# Nanobody mutations at the interface with the Clp protease adapter ClpS

## Sequences and site

Target, the bacterial ATP-dependent Clp protease adapter protein ClpS: MHNEKGKNGDEYRHDAFIMPKMRSKLQKPKLYRVLLLDDDYTPMDFVIFVLKSFFKKNFEEAMHIMLSVHQNGVGECGIYNYEVAEMKIIQVRECARQNEHPLQCVMEWK

Starting nanobody (VHH): QVQLVESGGGLVQPGGSLRLSCAASGFAFSNWNMYWVRQPPGKGLEWVSGINSEGDSTIYADSVEGRFTIIRDNDKKMVYLQMTSLKTEDTAVYYCAKGFIVEDKVVYDYEGQGTQVTVSS

The site on ClpS includes strand residues R33, L37, V74 and C105 to W109, a stretch of helix and loop from R13 to L26, and further helical residues such as N72, Y82, E86, I90 and R93. Numbering is sequential along each chain and follows no antibody scheme. All structures and effects are computed predictions, with none measured by experiment. Each mutant is made from, and compared with, the current lead, meaning the best design up to that point.

## The CDR1 and CDR2 face

The first mutant combines N to M at position 33 with S to E at position 57, and it is predicted to weaken binding. The mutations put a hydrophobic side chain in CDR1 and a negative charge in CDR2. Neither this mutant nor the starting design can be placed reliably on ClpS, so contacts cannot explain the loss.

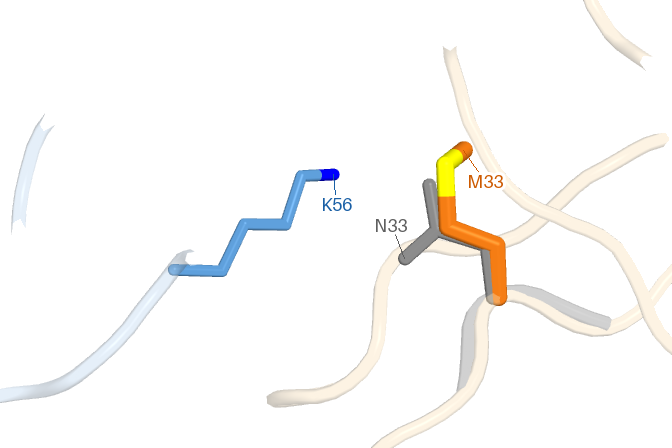
N to M at position 33 is shown near target K56, with the earlier binder overlaid on the new pose, the old side chain in gray, the new one in orange and the target residue in blue. Here and below, any dashes link polar atoms that lie close in one sampled model; the description keeps to bonds found in a majority of the models.

With N to R at position 33 alone, the predicted effect is negative. Arginine replaces a compact, neutral amide with a long cationic side chain. The binding mode remains uncertain, leaving open whether size or charge is responsible.

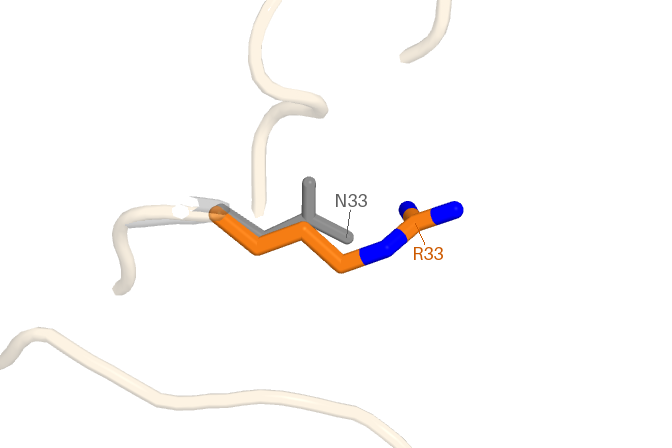
N to R at position 33 is shown with the earlier binder overlaid on the new pose and no target residue near enough to draw.

N to Y at position 33 leaves predicted binding essentially unchanged. Tyrosine adds an aromatic ring and can still form hydrogen bonds, but the complex is again too poorly defined to assign it a partner. The starting design remains the current lead.

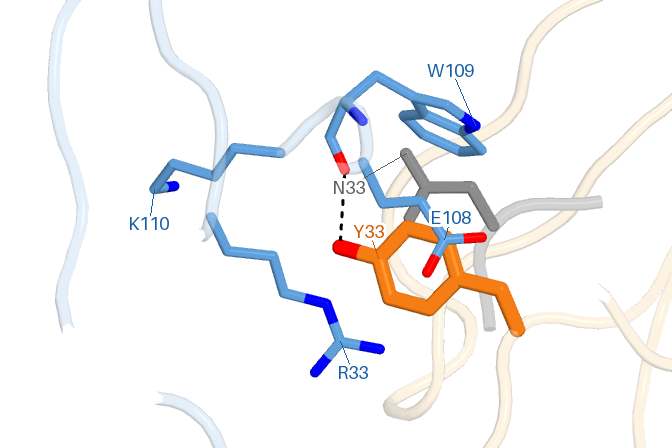
N to Y at position 33 is shown with target R33, E108, W109 and K110.

## CDR3 and the adjacent CDR1 surface

F to Y at position 100 is predicted to strengthen binding. Where the phenylalanine design has no dependable placement, the mutant adopts a defined one, with Y100 of CDR3 lying against target L37 and V106. The only chemical addition is a hydroxyl, which may suit a partly exposed position while the ring covers these aliphatic strand residues. No hydrogen bond is seen for it, so the contacts do not fully explain the gain. Y100 is carried forward.

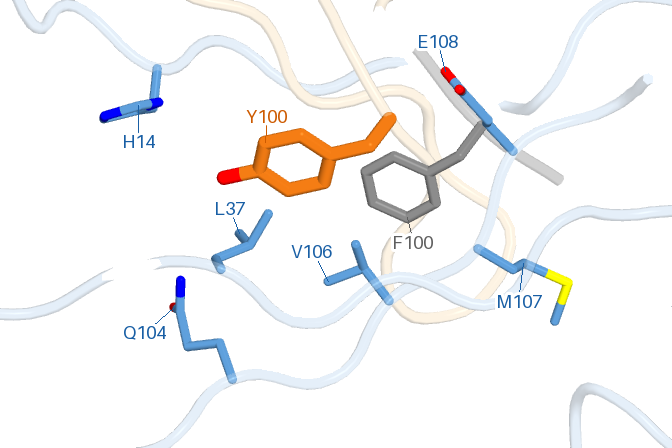
F to Y at position 100 is shown with target H14, L37, Q104, V106, M107 and E108.

D to L at position 104 has no appreciable predicted effect. The aspartate hydrogen-bonds to target Y82, whereas leucine rests against that residue, and both make a main-chain hydrogen bond with the backbone of target M19. A polar contact appears to be traded for a nonpolar one of similar value. The current lead keeps D104.

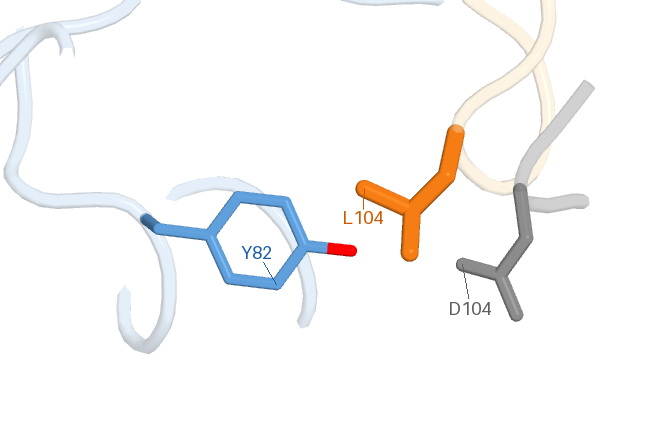
D to L at position 104 is shown beside target Y82.

Pairing N to M at position 33 with Y to L at position 108 gives a predicted loss. In the current lead, binder N33 lies against target E108 and hydrogen-bonds to the backbone of target W109. Binder Y108 hydrogen-bonds to target D15 and packs with D15 and F17. The mutant has no reliable binding mode. Neither new side chain can reproduce those hydrogen bonds, but this pair alone does not reveal which mutation is costly.

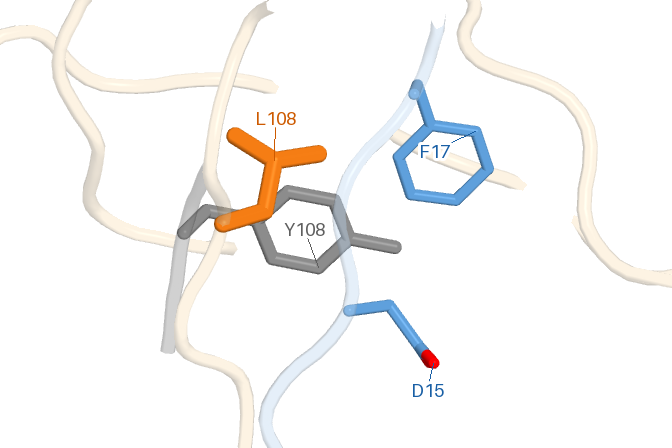
Y to L at position 108 is shown with target D15 and F17.

The mutant with N to Q at position 33 and I to L at position 101 is expected to be a much weaker binder. Binder I101 is surrounded by target M19, Y32, M107, E108 and W109, and its backbone hydrogen-bonds to that of M107. Although both mutations are conservative, the placement becomes uncertain. The longer glutamine may overshoot the target backbone, or the shifted branch of leucine may fit the enclosed space poorly.

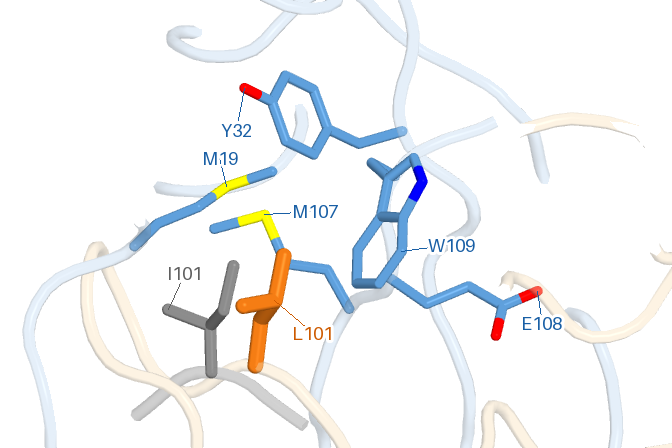
I to L at position 101 is shown among target M19, Y32, M107, E108 and W109.

When A to K at position 28 accompanies Y to L at position 108, predicted binding is improved. The lysine contacts target N72, as the alanine does. The leucine gives up the tyrosine's contacts with target D15 but stays against F17, a suitable partner for an aliphatic side chain. No new partner accounts for the gain, and neither mutation can be credited alone. Because L108 is tolerated here, methionine at position 33 is the likelier cause of the loss when those two are paired. K28 and L108 both enter the current lead.

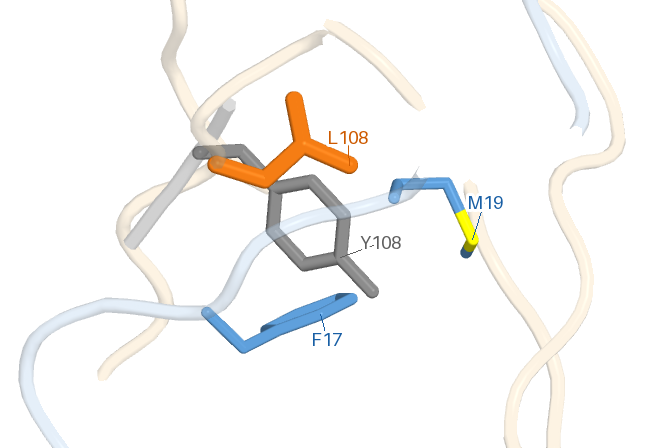
Y to L at position 108 is shown with target F17 and M19, the earlier binder being overlaid on the new pose.

## Around the target strands

N to M at position 33, together with Y to F at position 100, produces a large predicted loss. In the current lead, binder N33 hydrogen-bonds to target E108 as well as to the W109 backbone, while binder Y100 covers target L37 and V106. The mutant lacks both the amide and the hydroxyl and cannot be positioned with confidence. The result agrees with the earlier preference for tyrosine, although the share due to each mutation is unknown.

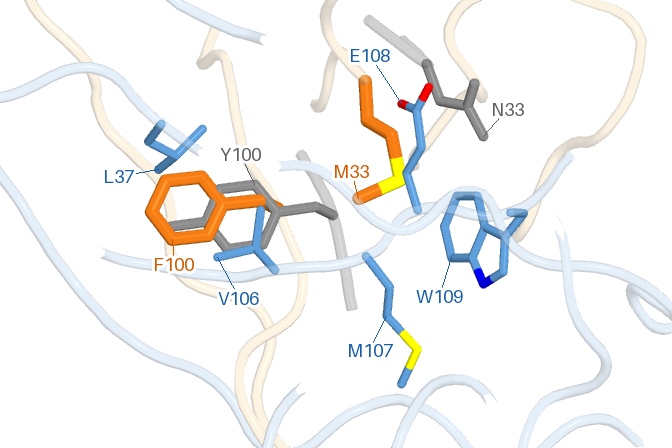
Y to F at position 100 and N to M at position 33 are shown with target L37, V106, M107, E108 and W109.

For W to I at position 32, predicted binding is reduced. The tryptophan only grazes target L37, and the isoleucine makes similarly marginal contact with target E108. The clearer changes lie elsewhere: binder N31 leaves target V74, binder N33 loses its hydrogen bond to target E108, and binder V37 parts from target F17. The large ring may therefore support the shape of CDR1 and the seating of the nanobody, despite making little contact itself.

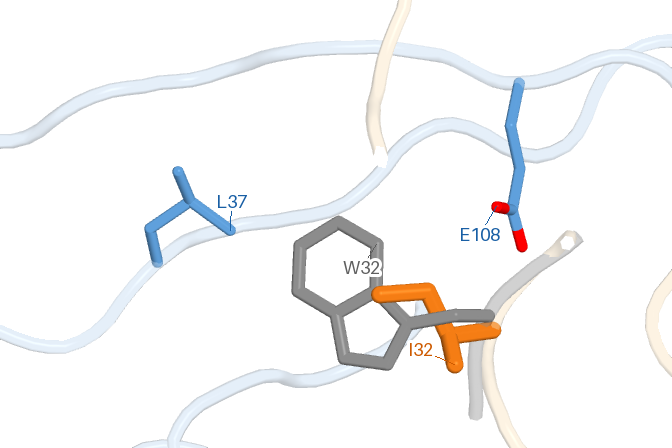
W to I at position 32 is shown with target L37 and E108.

Introducing Y to R at position 100 and Y to R at position 110 is predicted to weaken binding greatly. Binder Y100 sits on target L37 and V106, whereas Y110 merely brushes target R13, H14 and D15. With both replaced, no well-defined complex emerges. A charged group is a poor match for the aliphatic patch, which makes position 100 a plausible source of the loss, but a contribution from position 110 cannot be excluded.

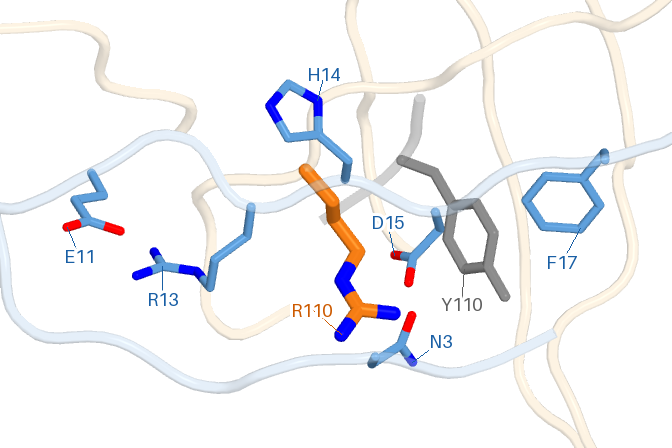
Y to R at position 110 is shown with target N3, E11, R13, H14, D15 and F17.

N to Y at position 33, now made in the lead carrying K28, Y100 and L108, has a strongly negative predicted effect. The asparagine bonds to target E108 and the W109 backbone, and the tyrosine mutant has no trustworthy placement, probably because the ring cannot fit this close polar arrangement. The same mutation is neutral in the starting design, which may have no settled interface to disrupt. The current lead stays as it is.

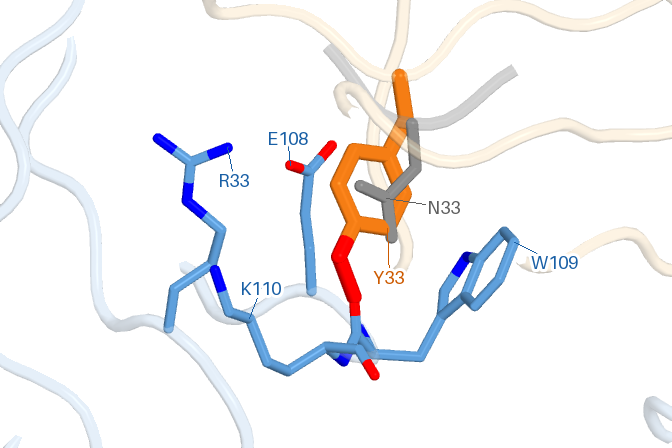
N to Y at position 33 is shown alongside target R33, E108, W109 and K110.

## The tip and flanks of CDR3

With E to L at position 103 and V to L at position 106, the nanobody is expected to be a much stronger binder. Binder E103 forms a salt bridge with target R93, while L103 instead lies against target I90. Binder V106 contacts target M22 and L26, while L106 contacts M19 and M22 and makes a backbone hydrogen bond with the M19 main chain. Elsewhere, binder Y100 gains contact with target E108 and binder V102 with target R93, although the salt bridge from binder E54 to target K110 disappears.

Better hydrophobic packing and backbone pairing plausibly outweigh the lost salt bridges, which often contribute little when exposed to water. The effects of the two leucines are not separated, and both are carried forward.

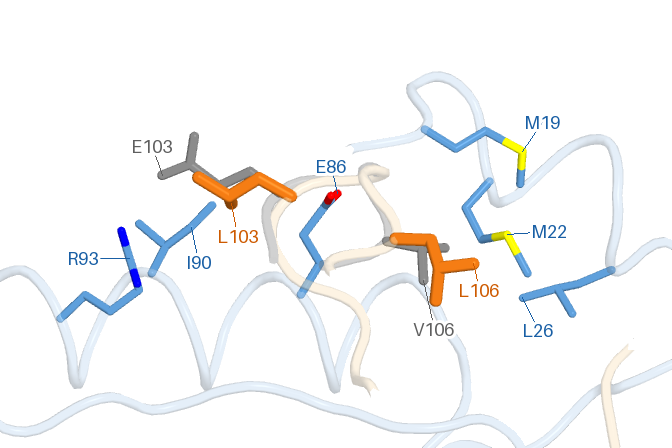
V to L at position 106 and E to L at position 103 are shown with target M19, M22, L26, E86, I90 and R93.

The combination of N to G at position 33 and D to R at position 104 is predicted to weaken binding. Glycine replaces the asparagine's contacts with only a backbone hydrogen bond to target E108. Binder D104 now rests on target K21, pairs its backbone with those of K21 and M22, and hydrogen-bonds to the main chain of M22 and R23. Arginine only skims target F17, I18, M19, Y82 and E86, perhaps because it cannot accept hydrogen bonds from backbone amides as a carboxylate can.

Binder Y35 also loses its hydrogen bond to target E108, and binder W47 and N52 separate from target M19 and K110, respectively. New contacts made by binder S53, E54 and I59 apparently do not compensate.

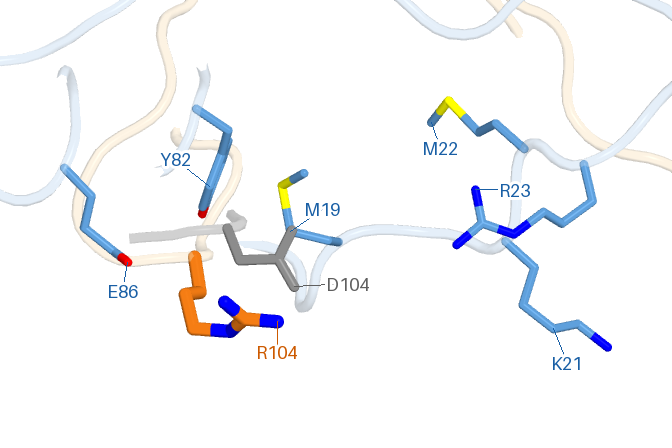
D to R at position 104 is shown with target M19, K21, M22, R23, Y82 and E86.

G to H at position 99 with Y to K at position 100 sharply reduces predicted binding. Binder G99 makes only slight contact with target E108, while Y100 packs against target L37, V106 and E108. The mutant's orientation on ClpS is unresolved. Histidine may crowd the base of CDR3, and lysine, like arginine, would bring charge to a position that appears to favor an uncharged ring.

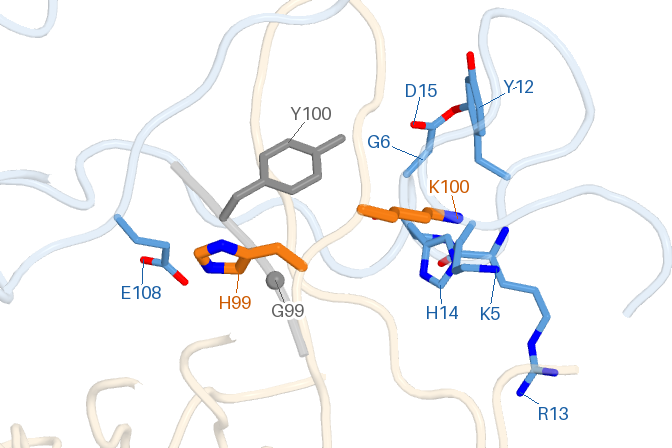
Y to K at position 100 and G to H at position 99 are overlaid on the earlier design's pose, with target K5, G6, Y12, R13, H14, D15 and E108 drawn.

For G to Q at position 99 combined with L to D at position 108, the predicted loss is large. Glutamine, like glycine, scarcely reaches target E108. The aspartate has no consistent target partner, so the leucine's packing with target F17 is gone. Binder N33 and Y35 lose hydrogen bonds to target E108, and binder Y100 loses contact with it. In exchange, binder W32 meets target L37, the backbone of binder N33 bonds to target E108, and binder E54 regains its salt bridge with target K110. Charge beside the aromatic F17 or added bulk at position 99 could each be responsible, and neither mutation is kept.

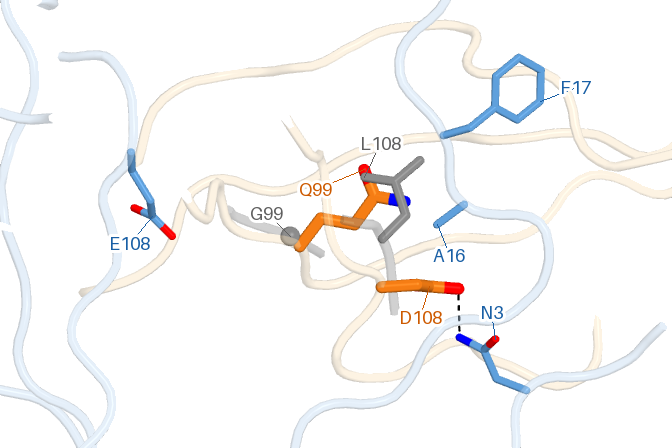
L to D at position 108 and G to Q at position 99 are shown with target N3, A16, F17 and E108.

## The whole interface

The best design overall carries A to K at position 28, F to Y at position 100, E to L at position 103, V to L at position 106 and Y to L at position 108. Its interface is modelled with confidence, and it is predicted to bind far more strongly than the starting nanobody.

Final sequence: QVQLVESGGGLVQPGGSLRLSCAASGFKFSNWNMYWVRQPPGKGLEWVSGINSEGDSTIYADSVEGRFTIIRDNDKKMVYLQMTSLKTEDTAVYYCAKGYIVLDKLVLDYEGQGTQVTVSS

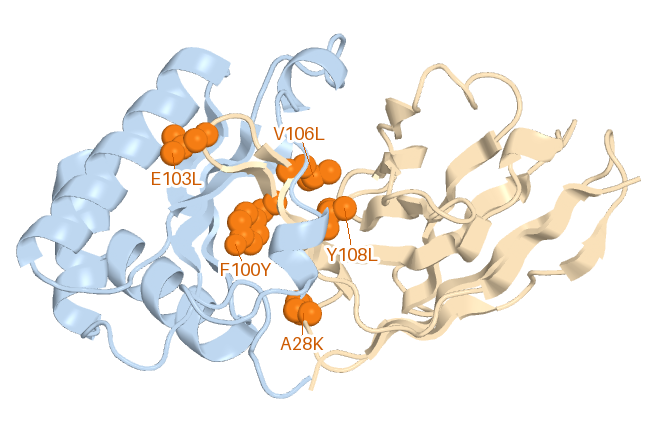
The final complex is shown with ClpS in pale blue, the nanobody in pale orange and the side chains that differ from the start as orange spheres.

Against the ClpS strands, the predictions favor tyrosine at binder position 100, over target L37 and V106, and a compact asparagine at position 33, which joins binder Y35 in hydrogen bonding to target E108 and W109. Binder I101 pairs with the backbone of target M107, and tryptophan at position 32 appears to give indirect support.

Along CDR3, the predictions favor leucines at positions 103, 106 and 108, facing target I90, the M19 and M22 pair, and F17, respectively. These leucines, like binder K28 beside target N72, are supported only as members of double mutants. Aspartate at position 104 suits the target backbone from K21 to R23, although leucine is tolerated there in an earlier lead.

The predictions disfavor bulky replacements at position 33 once the interface is defined, isoleucine at position 32 and phenylalanine at position 100. On the less direct evidence of paired mutations, they also argue against glycine at position 33, positive charge at position 100 or 104, larger residues at position 99, leucine at position 101 and an acidic side chain facing target F17.